# Designing a minibinder against a viral Clp protease subunit

A tryptophan on a flexible-looking loop is the landmark of our site. Beyond it run a helix bearing aromatic and aliphatic side chains, and a stretch rich in lysine and arginine. The target is the ATP-dependent Clp protease proteolytic subunit of an unclassified Prasinovirus, possibly just one domain of it.

Here is the target: MSSCECNCADAEEQYVKVQGSDVYFYCEVNELTIRELIMKLRALELDLLKKYLDLNITTKPVIRLFIRSDGGDIFAGWSGMDAIQSMKRVKVRTIADGCCASAATFLLLGGYSRHMTENSYVLIHQLNTDGVWGKYEEIKDHVNNFDMYMKRFRQIYANYTKLPEKKLKKLMKRDLFLDATSCLKWDVVDSILL

And here is our starting minibinder: SEEEIIERLLEKIKKEAKKYGFKVMIDRGNYIIALIKPGADEGDSYNYFLVDPDGIDEEDAEHYLKKFIKQLKRLKKELENN

Folding the sequences together gives this model.
């Protein structure tokens, strides 16, 4: 039959790859990529639960989520974090693999356990506002909403890591990377994968 | 002190904005740097830049200033291309 000739186009349209029980999120954080991540995580969860049942394995399956991303949409990132945390029937181990920045760090923090490779870096970065031209009252509304999002951003880090508030604010004012040793020190990750 | 660092940063921000043809209004309640579009009084007349003054040191201030200048360059280019 036709060779399909789908060629490489189909592979280029997939942002999230699943291989066995490993999931690779090597893309921007946005509505499309996080929707794909959630759908694939839930499908993998179901598949692993069925396989464990068939094999009479009573322990929870482990999913490894590898993350390499400069971030993107904070709401997508928080949605992904919530979805990962809602997956109570499996253990989702999140692994920073390269640069894990901004909105992507919430995927890392959402893991059952959090890890990173030895040469990976985490960038805790304040939300970028692109600024818009508008009436001053519209700008004030934008700033008030931004303040609310930044408070939530900081609150999540305070709840999930041992970063002191002053250090967190410093990191967020600057584009300063945390290496694996620093991430381990401040409980950004639980362990370093060698 | 943090106060001295902030005041120097705000003065540099005013000077840089003027170099690019922008007037600024500083809302000190939230440290909003409102950029006023040249030649416009109403409508879509304002853009903005944010500074978190809490715990600021000299390196933070330098970083804010660099980001602000980058925004000024971008906005000026956008206005010239329209």
């Amino acid at each position: 039959m036709s060779s399909c000739e789908c060629n490489c186009a189909d592979a280029e349209e997939q942002y999230v790859k699943v291989q066995g029980s490993d999931v690779y999120f090597y893309c921007e954080v946005n509505e499309l990529t996080i929707r794909e991540l959630i759908m694939k995580l839930r499908a993998l969860e179901l598949d692993l639960l069925k396989k464990y049942l068939d094999l009479n394995i009573t322990t929870k399956p482990v999913i490894r989520l590898f993350i390499r991303s400069d971030g993107g949409d904070i709401f997508a990132g928080w949605s992904g974090m919530d979805a990962i945390q809602s997956m109570k029937r499996v253990k989702v181990r999140t692994i920073a693999d390269g640069c894990c920045a901004s909105a992507a760090t919430f995927l890392l923090l959402g893991g059952y356990s959090r890890h990173m490779t030895e040469n990976s870096y985490v960038l805790i970065h304040q939300l970028n506002t692109d600024g818009v031209w508008g009436k001053y009252e519209e700008i004030k509304d934008h700033v008030n909403n931004f303040d609310m999002y930044m408070k939530r951003f900081r609150q999540i880090y305070a709840n999930y890591t041992k970063l002191p508030e002053k250090k967190l604010k410093k990191l967020m004012k600057r584009d300063l990377f945390l290496d694996a040793t620093s991430c381990l020190k401040w409980d950004v990750v639980d362990s370093i994968l060698l | 002190s943090e106060e001295e660092i902030i005041e120097r940063l705000l003065e540099k921000i005013k000077k840089e904005a003027k170099k690019y043809g922008f007037k600024v209004m500083i809302d000190r309640g939230n440290y909003i740097i409102a950029l006023i579009k040249p030649g416009a009084d109403e409508g879509d007349s304002y853009n903005y830049f944010l500074v978190d003054p809490d715990g600021i040191d000299e390196e933070d201030a330098e970083h804010y200033l660099k980001k602000f200048i980058k925004q000024l360059k971008r906005l000026k280019k956008e206005l010239e291309n329209n």

Nothing here is measured: the structures are predicted, and every verdict on binding reflects how a computer model judges the interface.

The binder has 82 residues, so any residue numbered above 100 belongs to the target. At the start, the binder's strands face the loop around W133 and the helix carrying Y136, V143 and F146, while its acidic residues meet K169, K170, K173 and R174. A script picks the swaps, and we compare each mutant with the best design so far.

## 1. N47->D and L50->V

We begin on the third strand, where N47 lies against G131, V132 and W133, and L50 against V143 and F146. This mutant ranks far lower, with no reliable placement on the target. A charge beside the loop may be costly, or valine may be too short to reach the helix; we cannot separate the two.

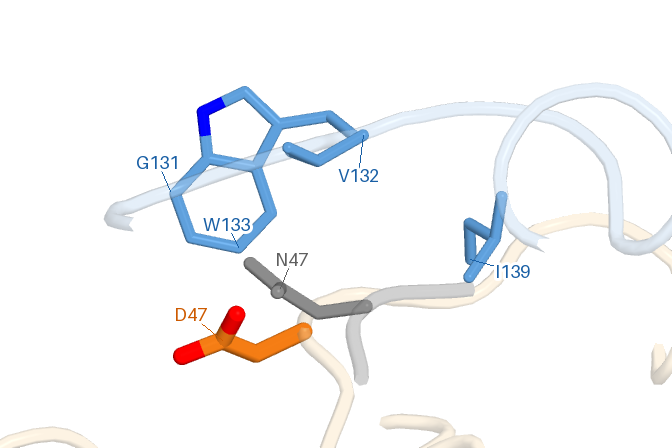
N47->D beside target G131, V132, W133 and I139, with the old side chain gray, the new one orange and target residues blue. The close-ups each come from a single predicted structure, whose polar contacts are dashed; a bond that most other predictions lack is treated as absent in the text.

## 2. M25->Y, N47->Q, D52->L and D54->S

M25, on the first strand, touches Y136, and N47 lines the target's loop. Binder loop residues D52 and D54 form salt bridges with K173 and K169, respectively. Predicted affinity is far lower, and the model finds no convincing complex. Removing acids that face lysines is a plausible cause, though N47 has now changed in both setbacks.

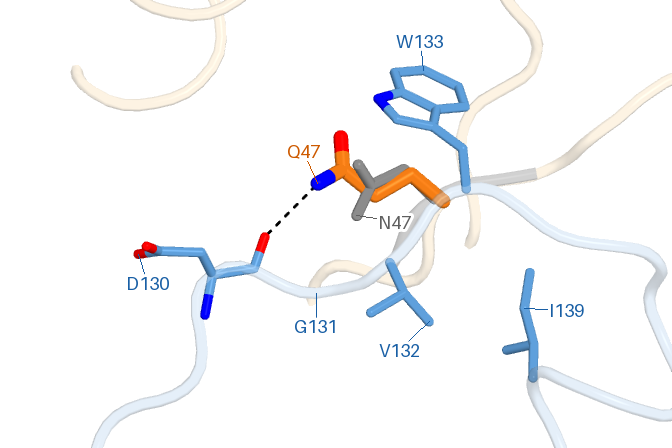
N47->Q with target D130, G131, V132, W133 and I139.

## 3. F22->Y and L35->F

F22, on the first strand, rests on W133, which L35 on the second only grazes. The ranking is essentially unchanged. Both new rings merely brush W133, and D27 loses its hydrogen bond to Y136. Extra aromatic bulk apparently finds little to grip here.

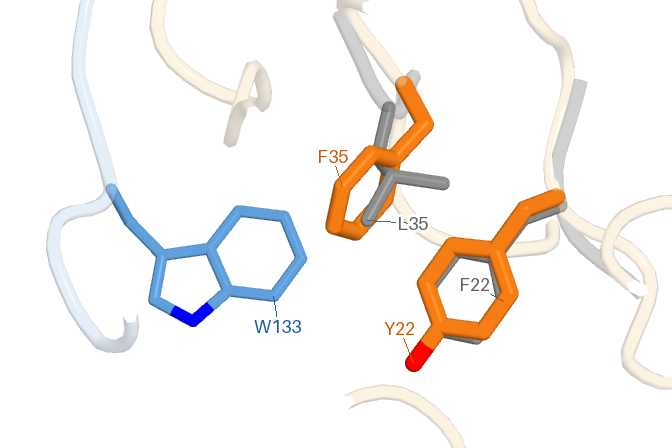
F22->Y and L35->F around target W133.

## 4. I32->L, I33->V, L35->F and S45->H

On the second strand, I32 touches V143, I33 has no lasting contact and L35 skims W133. In the following loop, S45 shares a backbone hydrogen bond with G134. The modelled interaction gets stronger, and we carry all four swaps forward.

L32 keeps V143, V33 stays clear of the target, and F35 now leans on W133. H45 gives up the backbone bond, while D27 gains a salt bridge to K140. Since L35->F brought no gain in mutant 3, any benefit from it probably depends on the accompanying swaps.

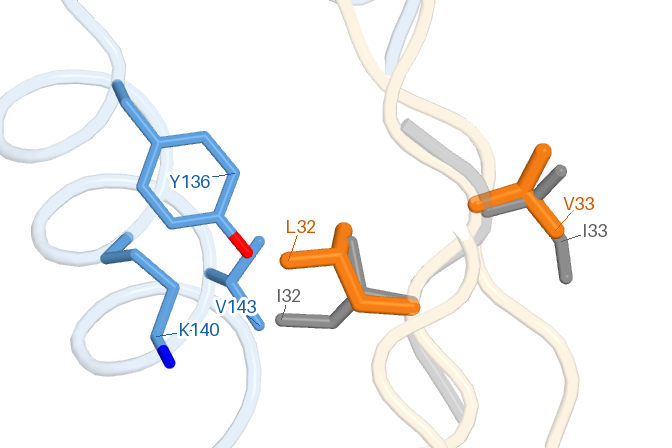
I32->L and I33->V near target Y136, K140 and V143.

## 5. E59->R and D60->S

Now to the binder's second helix. E59 pairs with R174, while D60 pairs with K170 and R174 and touches K173. The mutant ranks far lower and has no trustworthy pose. The likely reason is electrostatic: both acids vanish, and an arginine arrives opposite a positive patch.

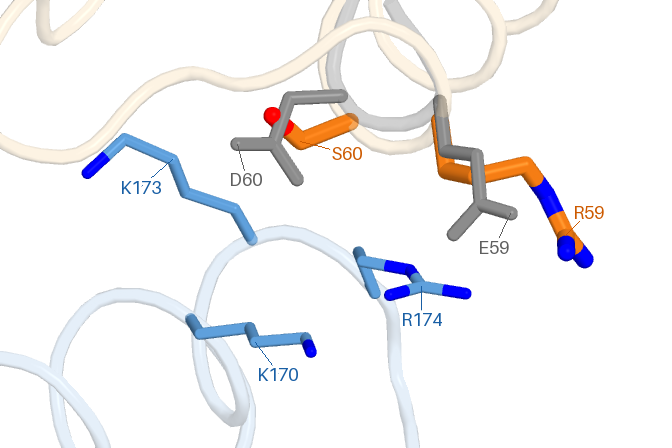
D60->S and E59->R facing target K170, K173 and R174.

## 6. D27->E and Y46->W

D27, on the first strand, pairs with K140. Loop residue Y46 bonds to G134 backbone to backbone and touches K135, Y136 and I139. Predicted affinity is higher, making this the best design so far.

The longer E27 lies against Y136 and hydrogen-bonds to it, and W46 retains G134 and Y136. Elsewhere, F22, F35 and K37 leave W133, while N30 bonds to D147 and Y31 meets F146 and D147. The binder seems to settle further onto the target's helix, though neither swap can claim sole credit.

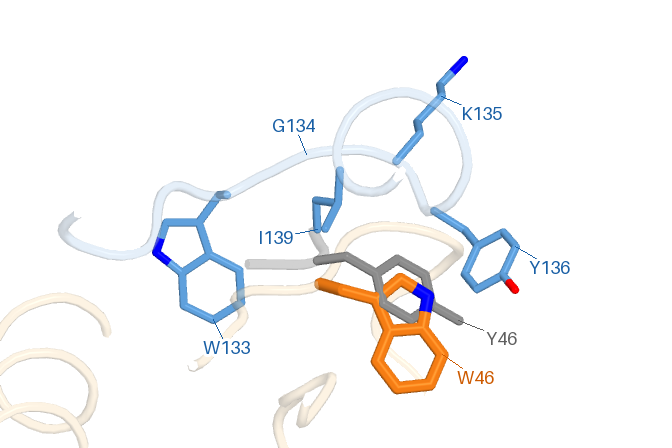
Y46->W among target W133, G134, K135, Y136 and I139.

## 7. E27->D, Y48->P, L75->R and L79->Y

E27 holds Y136. Y48, on the third strand, nestles among G131, I139, H142 and V143, and L75 and L79 on the second helix touch W133. The modelled interaction becomes far weaker, leaving no credible arrangement. Proline is a natural suspect, since it removes both the ring and a strand's backbone NH, but arginine also replaces a hydrophobic partner of W133.

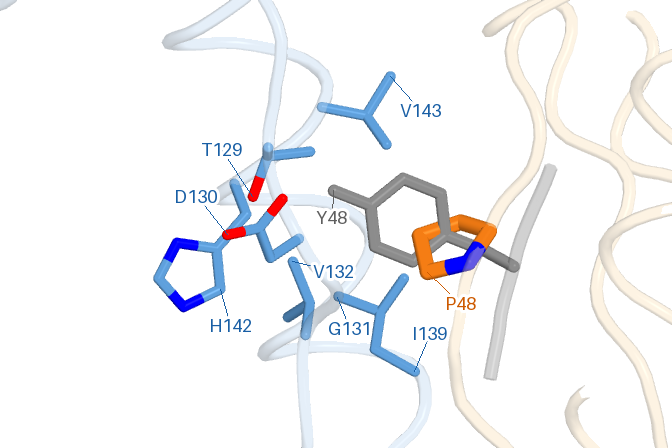
Y48->P with target T129, D130, G131, V132, I139, H142 and V143.

## 8. E27->D, V33->I, F35->L and Y48->F

Besides E27 and Y48, this changes V33, which by now touches V143, and F35, which has moved onto Y136 and I139. It ranks far lower.

D27 still bonds to Y136, and F48 keeps the tyrosine's neighbours. But I33 loses V143, L35 only brushes W133, and N30 and Y31 let go of the helix. Three swaps restore starting residues, so this may undo the earlier fit; we cannot single out the missing hydroxyl at 48.

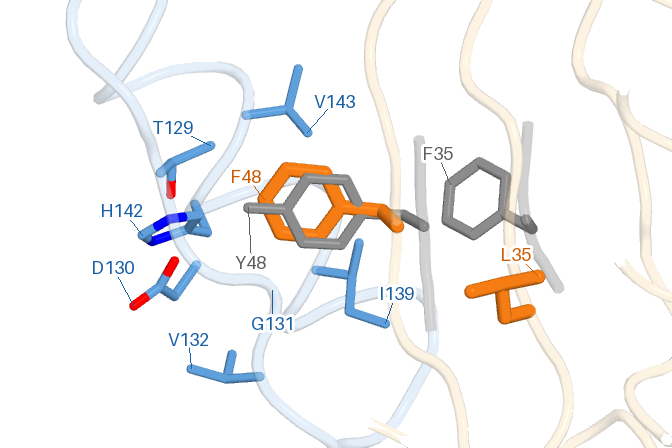
Y48->F and F35->L, shown with target T129, D130, G131, V132, I139, H142 and V143.

## 9. Y31->N and D52->Y

Both positions are in loops: Y31 covers F146 and D147, and D52 pairs with K173. Predicted affinity drops steeply, and the binder's position becomes uncertain. Losing either the aromatic cover or the charge pair could explain it.

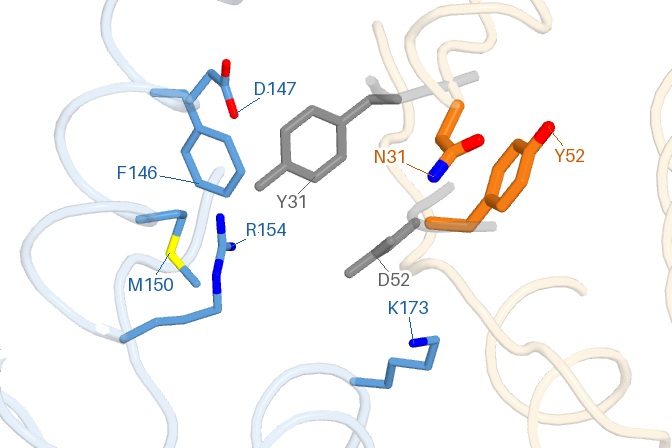
Y31->N and D52->Y, with the mutant laid onto the earlier design's pose, near target F146, D147, M150, R154 and K173.

## 10. E27->M, V33->L, L50->D and L75->F

E27 engages Y136, V33 meets V143, L50 touches T129, V143 and F146, and L75 rests on W133. This mutant ranks far lower, without a dependable binding mode. Aspartate at 50 would put a charge against a hydrophobic surface, and methionine cannot reproduce E27's carboxylate bond, although neither effect is isolated.

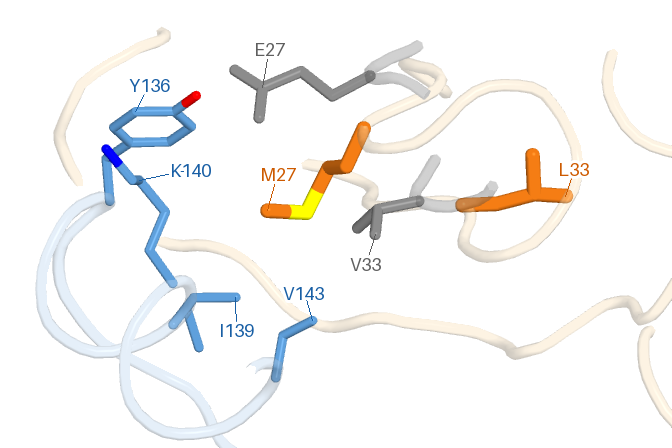
E27->M and V33->L near target Y136, I139, K140 and V143.

## 11. V33->H and D52->A

V33 sits against V143, and D52 forms its salt bridge with K173. The modelled interaction is much weaker.

H33 still reaches V143, but A52 loses the target altogether. N30 releases D147, and P38 and N47 leave W133. New backbone bonds from Y48 and a D44 salt bridge to K135 apparently do not compensate. Every mutant lacking D52 has fallen sharply, which suggests this acid matters, though it never changes alone.

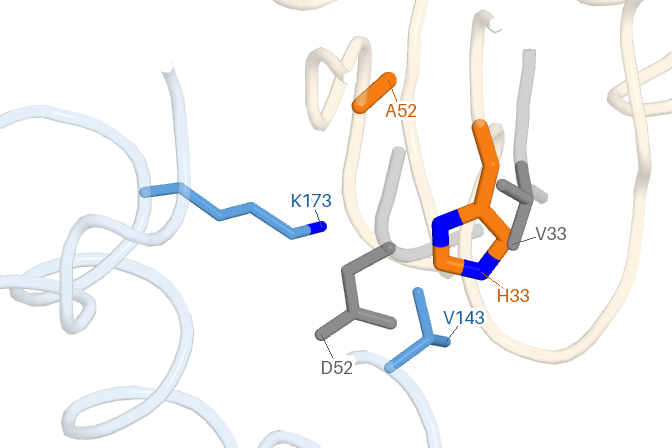
V33->H and D52->A with target V143 and K173.

## 12. D60->Y and K67->Y

Back on the second helix, D60 pairs with K170 and R174, while K67 is in faint contact with K173 and D175. Predicted affinity is lower. Y60 lies against K173 and Y67 bonds to D130, but D60's salt bridges go, as does D57's to K170. H63 and Y64 lose contacts too. Neutral rings seem a poor exchange for charge pairing here.

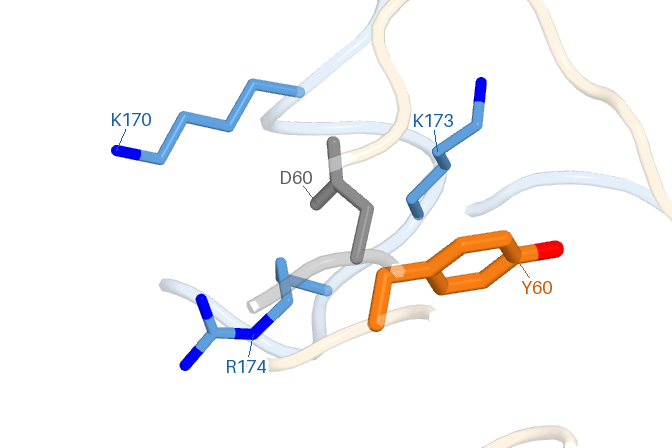
D60->Y opposite target K170, K173 and R174.

## 13. N30->K and H63->E

Loop residue N30 hydrogen-bonds to D147, and H63 on the second helix touches R174. The mutant ranks about level, so we keep the best design so far. K30 gains a salt bridge to D147 but approaches the positive K151 and R154, perhaps cancelling the benefit. E63, despite its charge, finds no lasting partner.

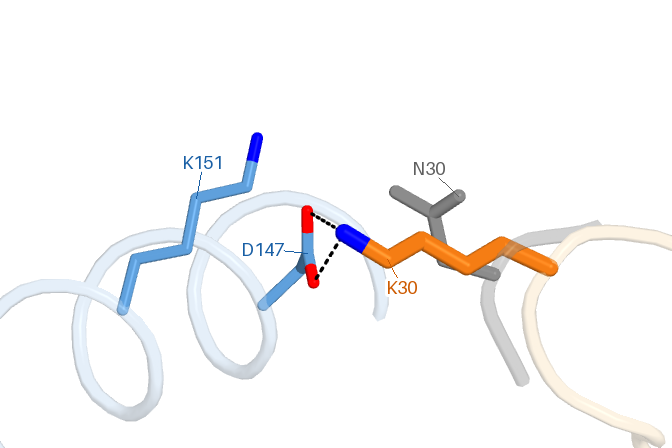
N30->K near target D147 and K151.

## 14. W46->Y and G55->D

In the binder's loops, W46 bonds to G134's backbone and touches Y136, while G55 makes no lasting contact. This one ranks higher, and both swaps stay. Y46 preserves the tryptophan's contacts, D55 reaches K166, and Y64 leaves K173. Another acid near the lysines is a plausible explanation, even without a new salt bridge, but the return to tyrosine may also contribute.

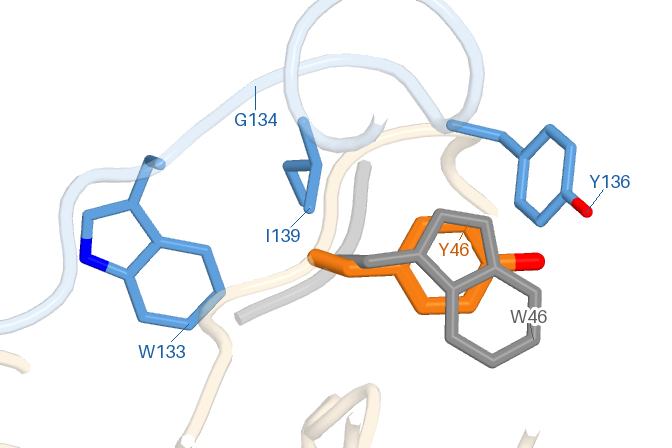
W46->Y beside target W133, G134, Y136 and I139.

## 15. D55->S and D60->Y

D55 touches K166, and D60 pairs with K170 and R174. The modelled interaction weakens. S55 only skims K173, while Y60 lies against K173 and R174 and bonds to K173's backbone. Y48 gains loop contacts, but D57 again loses K170, and H63 loses R174. The echo of mutant 12 suggests that position 60 prefers its acid.

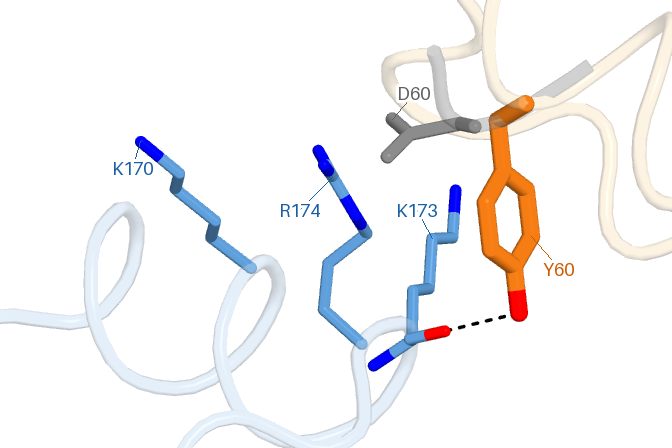
D60->Y with target K170, K173 and R174.

## What this target wants

Mutant 14 is the overall best. It ranks far higher than the start, has a confidently predicted interface, and carries D27->E, I32->L, I33->V, L35->F, S45->H and G55->D.

Its sequence is: SEEEIIERLLEKIKKEAKKYGFKVMIERGNYLVAFIKPGADEGDHYNYFLVDPDDIDEEDAEHYLKKFIKQLKRLKKELENN

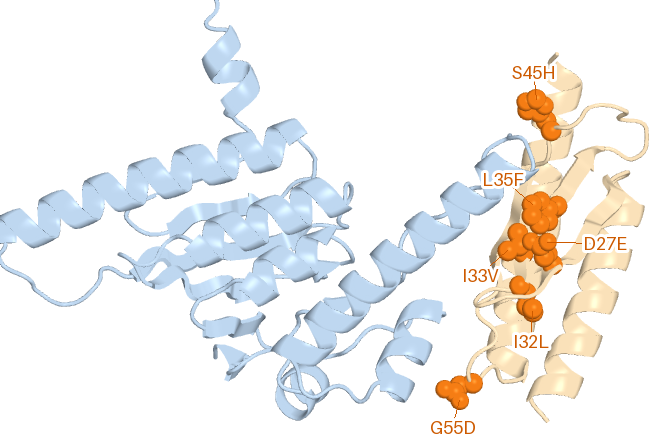
The final complex, with the target pale blue, the binder pale orange and side chains that differ from the start as orange spheres.

Because the swaps come in groups, the lessons for single positions are inferences. Against the target's helix, the predictions favor hydrophobic cover: F35 on Y136 and I139, V33 on V143, Y48 on I139 and V143, and Y31 and L50 on F146. Polar partners edge this patch, with E27 engaging Y136 and K140, and N30 bonding to D147.

Along the target's loop, they favor an aromatic residue at 46 with its backbone bond to G134, and N47, P38 and L75 around W133. Opposite K166, K169, K170, K173 and R174, they favor acids at 52, 54, 55, 57, 59 and 60.

The predictions argue against neutralizing or reversing those acids, especially at 52 and 60. They also counsel caution about replacing N47, shortening or charging L50, or putting proline at 48.